# Fitting a helical minibinder to a Sel1 repeat protein

A tyrosine on a loop was the landmark of this site. Two acidic side chains lay just beyond it, and farther along came a hydrophobic patch built around a phenylalanine and a tryptophan. The target was a Sel1 repeat family protein from a Candidatus Competibacteraceae bacterium, and its partner was an 88-residue minibinder.

Target sequence: MNAPRPAGLALLALIVTASCEAPEPAMMPVILPPAPEVQRQAETGEAAAQFALAQYHLGDKDPAVMLRWLRASACQGDPLAQVSLGVLYDAGDRVYQDRIEAYLWFSWAAQQGNSEAAQFAVDLKTAMADDERAFAETLLQDGWLAMLDCRTQ

Starting design: MEEVEKLIEKLLSIPGLPEDIIEKAEELFEAVEEAEDVEEIKEAAEIALELKSKYSKQEDLPPEGYELIKEIAMEIFKELEEKKEEEE

In silico complex, binder last:
Amino acid sequence: MNAPRPAGLALLALIVTASCEAPEPAMMPVILPPAPEVQRQAETGEAAAQFALAQYHLGDKDPAVMLRWLRASACQGDPLAQVSLGVLYDAGDRVYQDRIEAYLWFSWAAQQGNSEAAQFAVDLKTAMADDERAFAETLLQDGWLAMLDCRTQ
Amino acid sequence: MEEVEKLIEKLLSIPGLPEDIIEKAEELFEAVEEAEDVEEIKEAAEIALELKSKYSKQEDLPPEGYELIKEIAMEIFKELEEKKEEEE
Repeated sequence: MNAPRPAGLALLALIVTASCEAPEPAMMPVILPPAPEVQRQAETGEAAAQFALAQYHLGDKDPAVMLRWLRASACQGDPLAQVSLGVLYDAGDRVYQDRIEAYLWFSWAAQQGNSEAAQFAVDLKTAMADDERAFAETLLQDGWLAMLDCRTQ
Repeated sequence: MEEVEKLIEKLLSIPGLPEDIIEKAEELFEAVEEAEDVEEIKEAAEIALELKSKYSKQEDLPPEGYELIKEIAMEIFKELEEKKEEEE
């Protein structure tokens, strides 16, 4: 017979205490910018800092800052940034949908050992039209990959 | 490359495009019009990819313009590959 009456009272007391504890002060959030060091590191070209800054801006109404940092990081070979950018292009999420662009970003990340990107690239290749696939393969084979989002700066 | 020229004209018919997009598209038209050998077609291909990237970074532009640019690039690269095979 395991029916502890003290546990029921303690649970009620914990719920009441948690309810009263701090919602009003915690409900006035102070939105803090990224640490100045992260901003500086991103501006001096550190790919991991650029990816971190892109993630900080992921929820912005205007995606321009997020995309700028994400592209900068991906162009320097950060495989997490590359996978992220490929996902956005495949979905057409805050960018024009472009399965060719997505395939190239996933393929670049896959070449660096990212197994999730390798699977995404395989899936896209089977979904693409024959002429799109041939175009994407030509870009990949001839080393045009870095030219799509990285060279027009 | 007559087909590519028609696609570029269709792109340029879209109202309200930014001046830098229009200028790059006109640059591409001239490169395509003049291209005969592999190296000239390759130069046109590079301009097409620059146009694609420039358009992609201006997110309020019509999606049909982006689709046209993708089609333009695909056609130029198809011509490049065919020309390379002829010269081999």

Every structure and outcome here was computed, and none was tested at the bench. A script chose the edits, applying each set to the running best.

In the starting model, the binder's third helix ran from the target's W144 past its acidic pair, D98 and E101. The following loop met that landmark tyrosine, Y96, and the fourth helix came back across the target's F135.

## Around the target's tyrosine and tryptophan

The first step combined E46Y, Y55M and P63V. The binder's E46 had rested against the target's W144 and M147, while Y55 and P63 both touched its Y96. The calculation was indifferent, and the starting design stayed.

Neither Y46 nor M55 kept a steady contact, whereas V63 still met the target's tyrosine. Hydrogen bonds were lost and gained elsewhere, so the changes may have cancelled out.

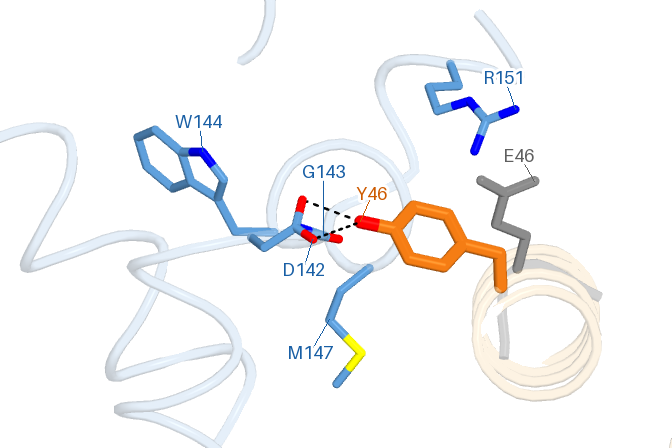
E46Y near the target's W144 and M147, with the old side chain gray, the new one orange and target residues blue. Dashes in these pictures mark polar contacts in a single prediction; the text goes by what most predictions agree on, which may be fewer bonds.

Next came K42Y, E50P and Y66F. The binder's K42 had touched the target's W144, E50 had no steady partner, and Y66 lay against the target's Y96 and D98, hydrogen bonding to the latter. These edits were expected to hurt.

Both new rings kept the packing, but phenylalanine had no hydroxyl to offer the aspartate. That lost bond was one plausible cost, and a proline inside the third helix was another.

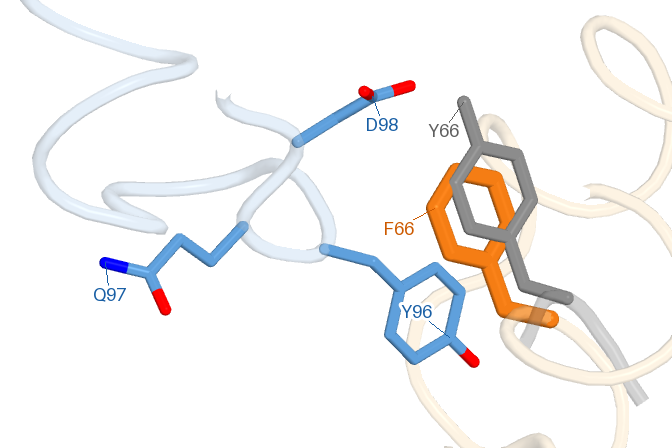
Y66F beside the target's Y96, Q97 and D98.

## The target's phenylalanine helix

M74L and F77Y changed the binder's fourth helix. The methionine had touched the target's D131, E132 and F135, and the phenylalanine its F135, L139 and W144. The calculation favored the pair, which entered the running best.

L74 stayed against the target's D131 and F135. Y77 also kept F135, while hydrogen bonding to the target's T138 and the backbone of A134. Elsewhere, the binder's S53 and K70 gained hydrogen bonds to the target's D149 and Q97 backbone, respectively. Tyrosine probably suited this polar rim of a hydrophobic patch, although neither edit was tried alone.

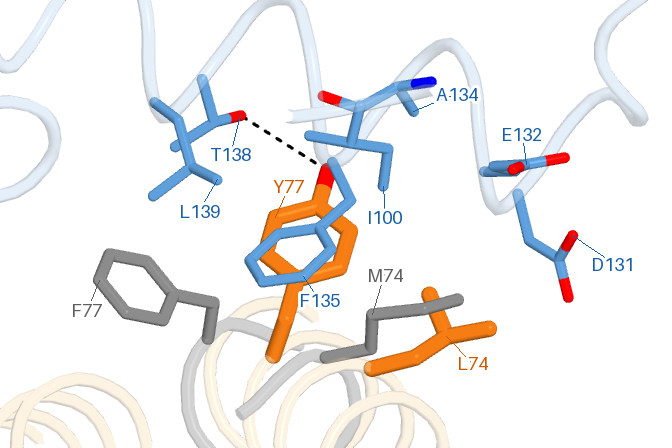
F77Y and M74L with the target's D131, A134, F135 and T138.

## The acidic pair and its flanks

The following step brought E50R, K52N and Y77I. The binder's E50 now touched the target's L148, K52 formed salt bridges to its D98 and E101, and Y77 held the rim just described. The combination was strongly disfavored.

The binder could no longer be placed reliably, so there were no new contacts to read. Removing both a well-paired charge and a bonded hydroxyl was a likely cause.

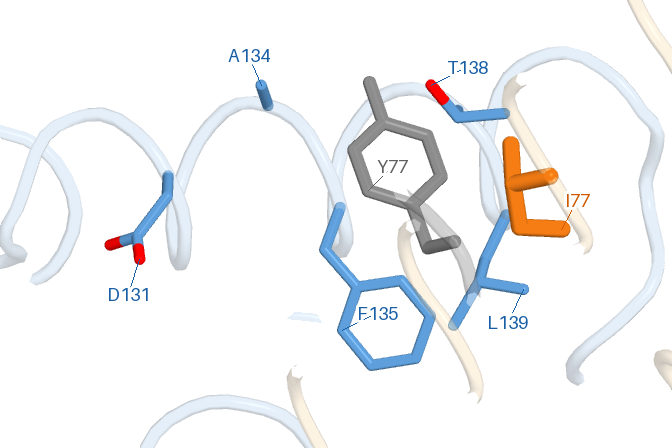
Y77I near the target's A134, F135 and T138.

E46K and K52F replaced a glutamate lying on the target's W144 and L145, and the lysine bridging its acidic pair. This was expected to hurt badly.

Again no trustworthy arrangement emerged. A phenyl ring could not balance two carboxylates, which made the binder's position 52 a reasonable suspect.

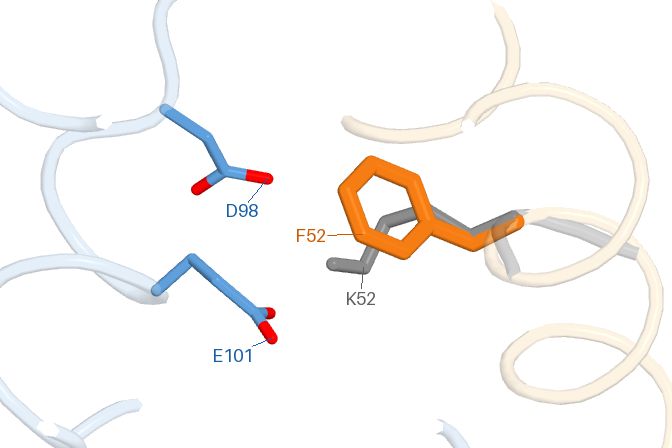
K52F, laid onto the earlier design's pose, beside the target's D98 and E101.

Then came K57Y, K70R and A73G. The binder's K57 had made a salt bridge to the target's D149 and hydrogen bonds to D149 and T152. K70 met the target's Q97 backbone and D98, and A73 touched its F135. The calculation came down heavily against the set.

The binder's placement was too uncertain to interpret. Losing the lysine's polar network may have mattered, and glycine may have loosened the fourth helix.

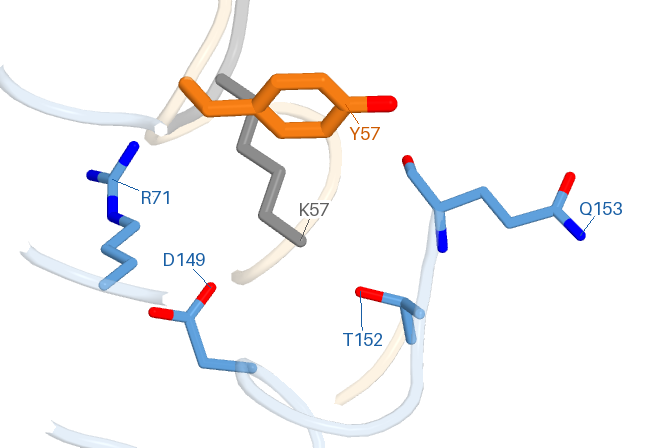
K57Y, laid onto the earlier design's pose, among the target's R71, D149, T152 and Q153.

## The hydrophobic patch and the binder's loop

Another step joined L49V, D60E and L74R. The binder's L49 had nestled against the target's L145 and L148, D60 grazed its Y96, and L74 covered its D131 and F135. These edits were expected to hurt considerably.

Valine reached only the target's L148, and E60 remained marginal. R74 gained a salt bridge to the target's D131, but K70 lost touch with its D98. Apparently a new charge pair could not make up for thinner packing.

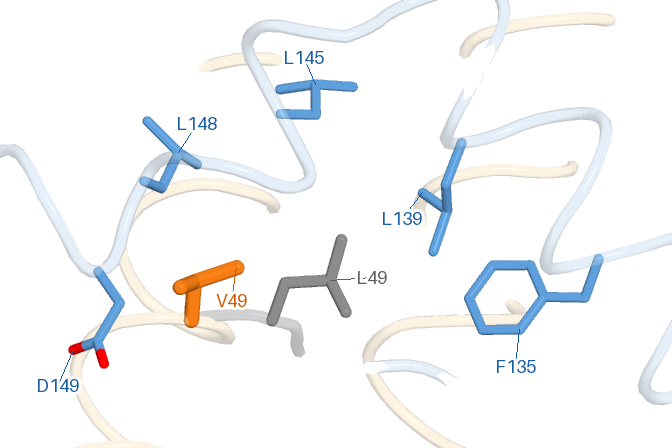
L49V facing the target's F135, L145 and L148.

F29Y, Q58E and L61I followed. The binder's F29, in the second helix, had no steady target contact. In its loop, Q58 brushed the target's Y96, and L61 made a backbone hydrogen bond to it. The result was sharply disfavored.

I61 kept that bond and added packing, E58 lost contact, and Y29 found none. Farther off, L49 let go of the target's L145. These modest changes did not explain so large a penalty.

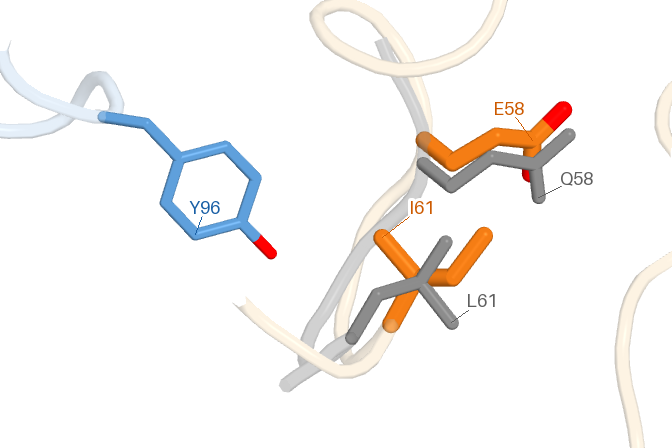
L61I and Q58E around the target's Y96.

With L74V and K78R, the edits fell on the leucine covering the target's D131 and F135 and on a lysine paired with that same aspartate. The calculation disfavored them by a wide margin.

Both replacements kept their partners, yet the binder lost contacts with the target's W144, L145 and Q97. Valine, being branched near the backbone and less comfortable in helices, may have altered how the binder sat.

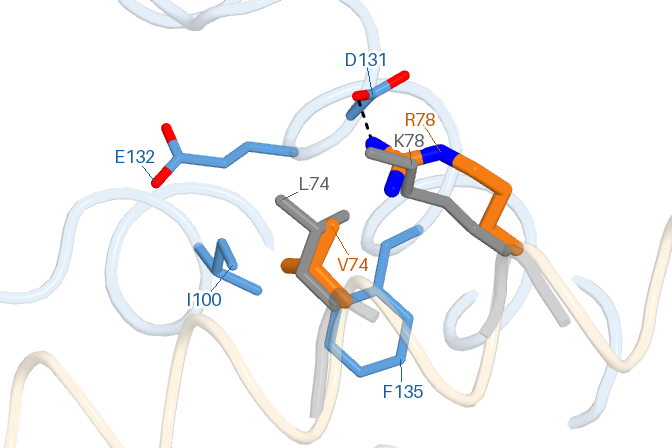
L74V and K78R beside the target's D131, E132 and F135.

The next edits were E46W, S53K and L74Y. The glutamate had touched the target's W144 and L145, the serine had hydrogen bonded to its D149 and T152, and the leucine had lain on its D131 and F135. Together they were expected to hurt a great deal.

W46 turned to the target's M147 and R151, and K53 touched its D149 without the serine's bonds. Y74 kept its neighbors, but the binder's K78 lost its salt bridge. Extra bulk seemed to have displaced useful polar contacts.

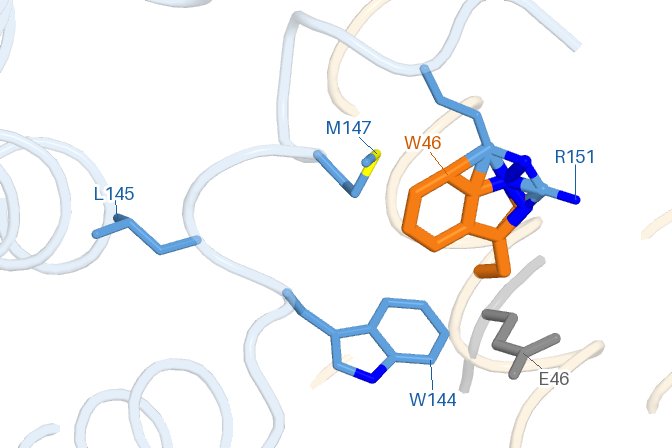
E46W among the target's W144, L145, M147 and R151.

## Both ends of the binder's helical face

K57R, Y77L and K78L altered three polar contacts, made respectively with the target's D149 and T152, its A134 and T138, and its D131. This step was heavily disfavored.

The binder shifted. R57 hydrogen bonded to the target's Q153 but came close to its positively charged R71. L77 moved onto the target's W144 and L145, and L78 had no steady partner. Giving up anchors at both ends probably let the helices slide.

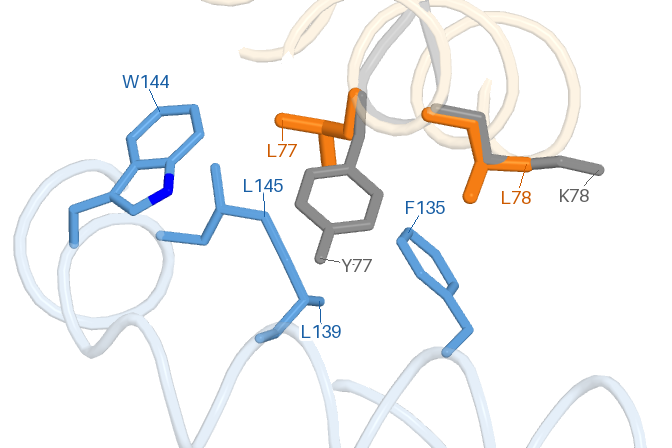
Y77L and K78L, with the old binder laid onto the new pose, near the target's F135, W144 and L145.

E46M, K52Y and K78M came next. The glutamate had rested on the target's W144 and L145, while the lysines bridged to its acidic pair and its D131. The edits were expected to hurt severely.

No dependable pose was found, as in both earlier steps that replaced the binder's K52. The pattern suggested that this charge mattered, though other edits always accompanied its removal.

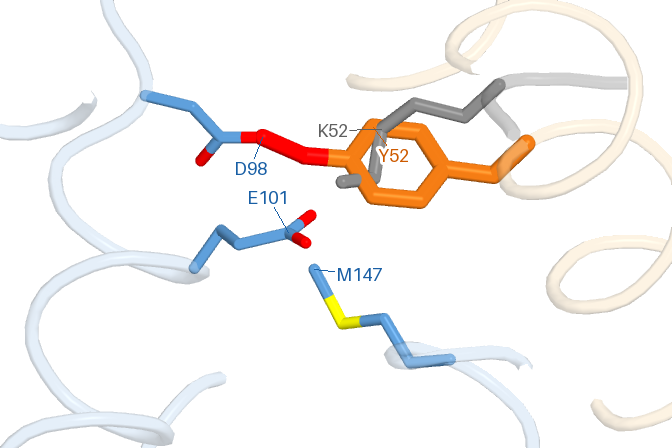
K52Y with the target's D98, E101 and M147.

A further step combined A45L, E46K and P63V. The binder's A45 had no steady contact, E46 lay on the target's W144 and L145, and the proline touched its Y96. The set was expected to help, and all three edits were carried into the running best.

L45 now reached the target's F135, while K46 and V63 kept their predecessors' partners. Added hydrophobic contact was the simplest explanation, but lysine may also have suited this acidic surface. E46K had appeared earlier with K52F, and its presence here pointed further toward K52F as the trouble in that step.

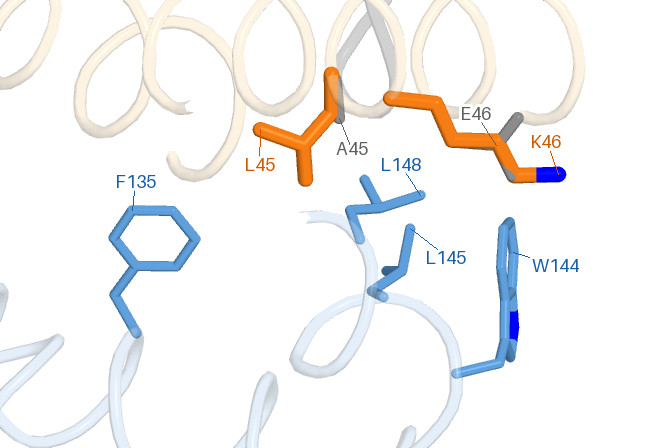
E46K and A45L against the target's F135, W144, L145 and L148.

## The fourth helix and the polar edges

Y66W, L74V and K78H all lay on the binder's fourth helix. The tyrosine had touched the target's Y96 and bonded to its D98, the leucine met its D131 and F135, and the lysine paired with D131. The calculation strongly disfavored the change.

W66 hydrogen bonded to the target's Q97 backbone in place of D98. V74 retained only the target's F135, and H78 merely skimmed its D131. A weaker hold on both aspartates was a likely cost.

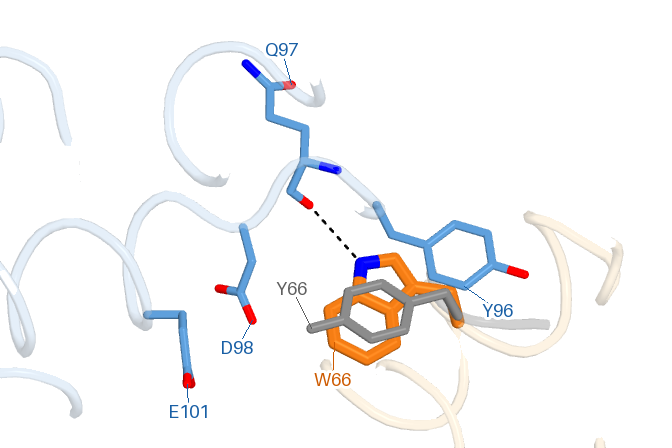
Y66W beside the target's Y96, Q97, D98 and E101.

Y66W was then paired with L74Y, again replacing the tyrosine bonded to the target's D98 and the leucine on its D131 and F135. This too was expected to hurt greatly.

W66 made the same exchange, and Y74 hydrogen bonded to the target's D131. However, the binder's L45 and A73 both came away from the target's F135, suggesting that the larger rings had propped the surfaces apart.

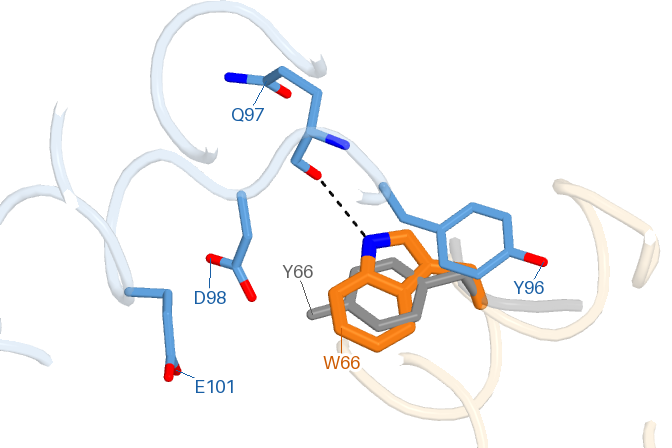
Y66W with the target's Y96, Q97 and acidic pair, D98 and E101.

Over on the third helix came K46M, S53N and K57D. The binder's K46 had touched the target's W144 and L145. S53 and K57 both bonded to its D149 and T152, with K57 also lying against its R71. The calculation disfavored this set.

M46 settled on the target's L145 and L148, N53 only grazed its E101 and D149, and D57 formed a salt bridge with its R71. That bridge appeared to be a poor trade for the old polar network.

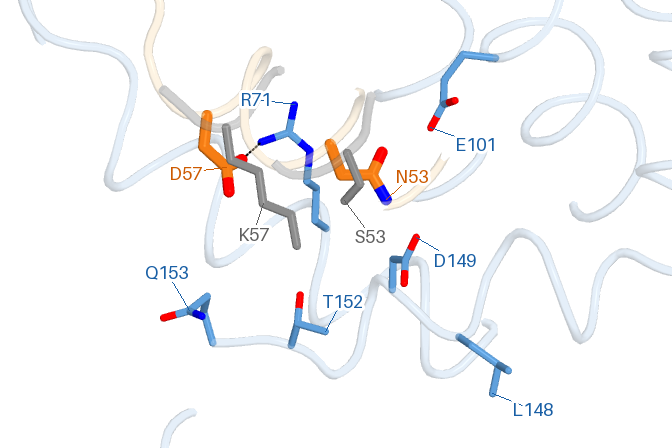
K57D and S53N near the target's R71, E101, D149 and T152.

L61W, K70H and A73V changed residues that had met, in turn, the target's Y96, its Q97 and D98, and its F135. They were expected to hurt substantially.

W61 kept the backbone bond, and V73 stayed on the target's F135. H70 left its old partners for the target's I100 and E132, while L74 lost contact with its D131. Releasing the target's loop or crowding the alanine's space could have been responsible.

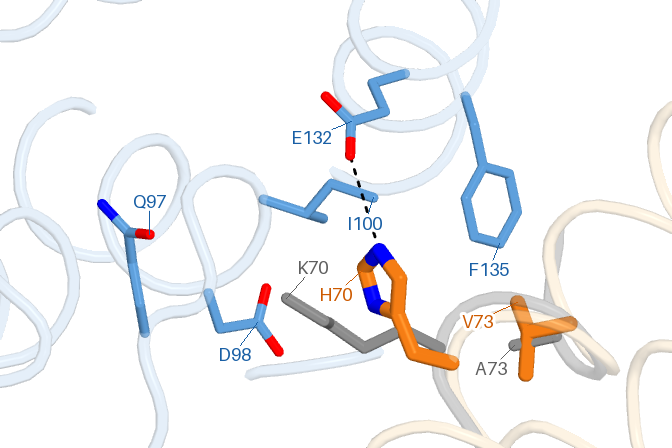
K70H and A73V among the target's Q97, D98, I100, E132 and F135.

## The whole interface

The overall best design carried A45L, E46K, P63V, M74L and F77Y. The calculation strongly favored it over the start and modelled its interface with confidence.

Final design: MEEVEKLIEKLLSIPGLPEDIIEKAEELFEAVEEAEDVEEIKEALKIALELKSKYSKQEDLPVEGYELIKEIALEIYKELEEKKEEEE

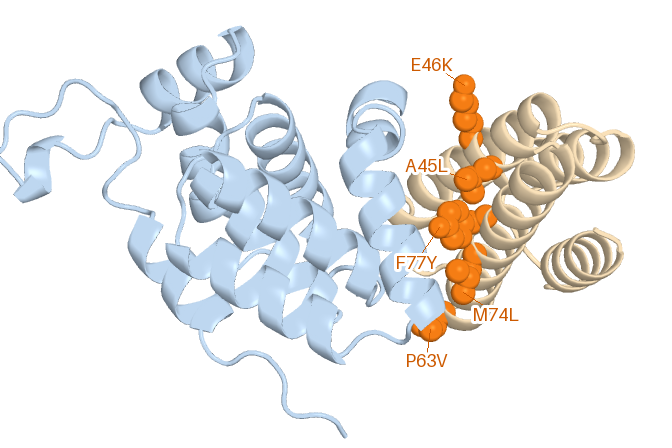
The final complex, with the target pale blue, the binder pale orange and side chains that differ from the start as orange spheres.

So what did this target want? Because edits always came in groups, the preference at each position remained an inference. The predictions favored a hydrophobic center, with the binder's L45, small A73 and L74 around the target's F135, and with K46 and L49 across its W144, L145 and L148. At the rim, they favored a tyrosine at binder position 77, able both to pack and to hydrogen bond with the target's T138.

Around that center, the favored designs answered acid with lysine: K52 for the target's D98 and E101, K57 for its D149, and K78 for its D131. A small serine at binder position 53 bonded to the target's D149 and T152. The binder's Y66 and K70 held the target's Y96 loop, helped by Y55, V63 and the backbone of L61.

The predictions went against sets that removed the binder's K52, dropped the hydroxyl at 66 or 77, replaced L74 with valine, tyrosine or arginine, or put proline or glycine inside a contacting helix. They also gave little reason to chase a new salt bridge or a larger ring at the expense of contacts that already fitted.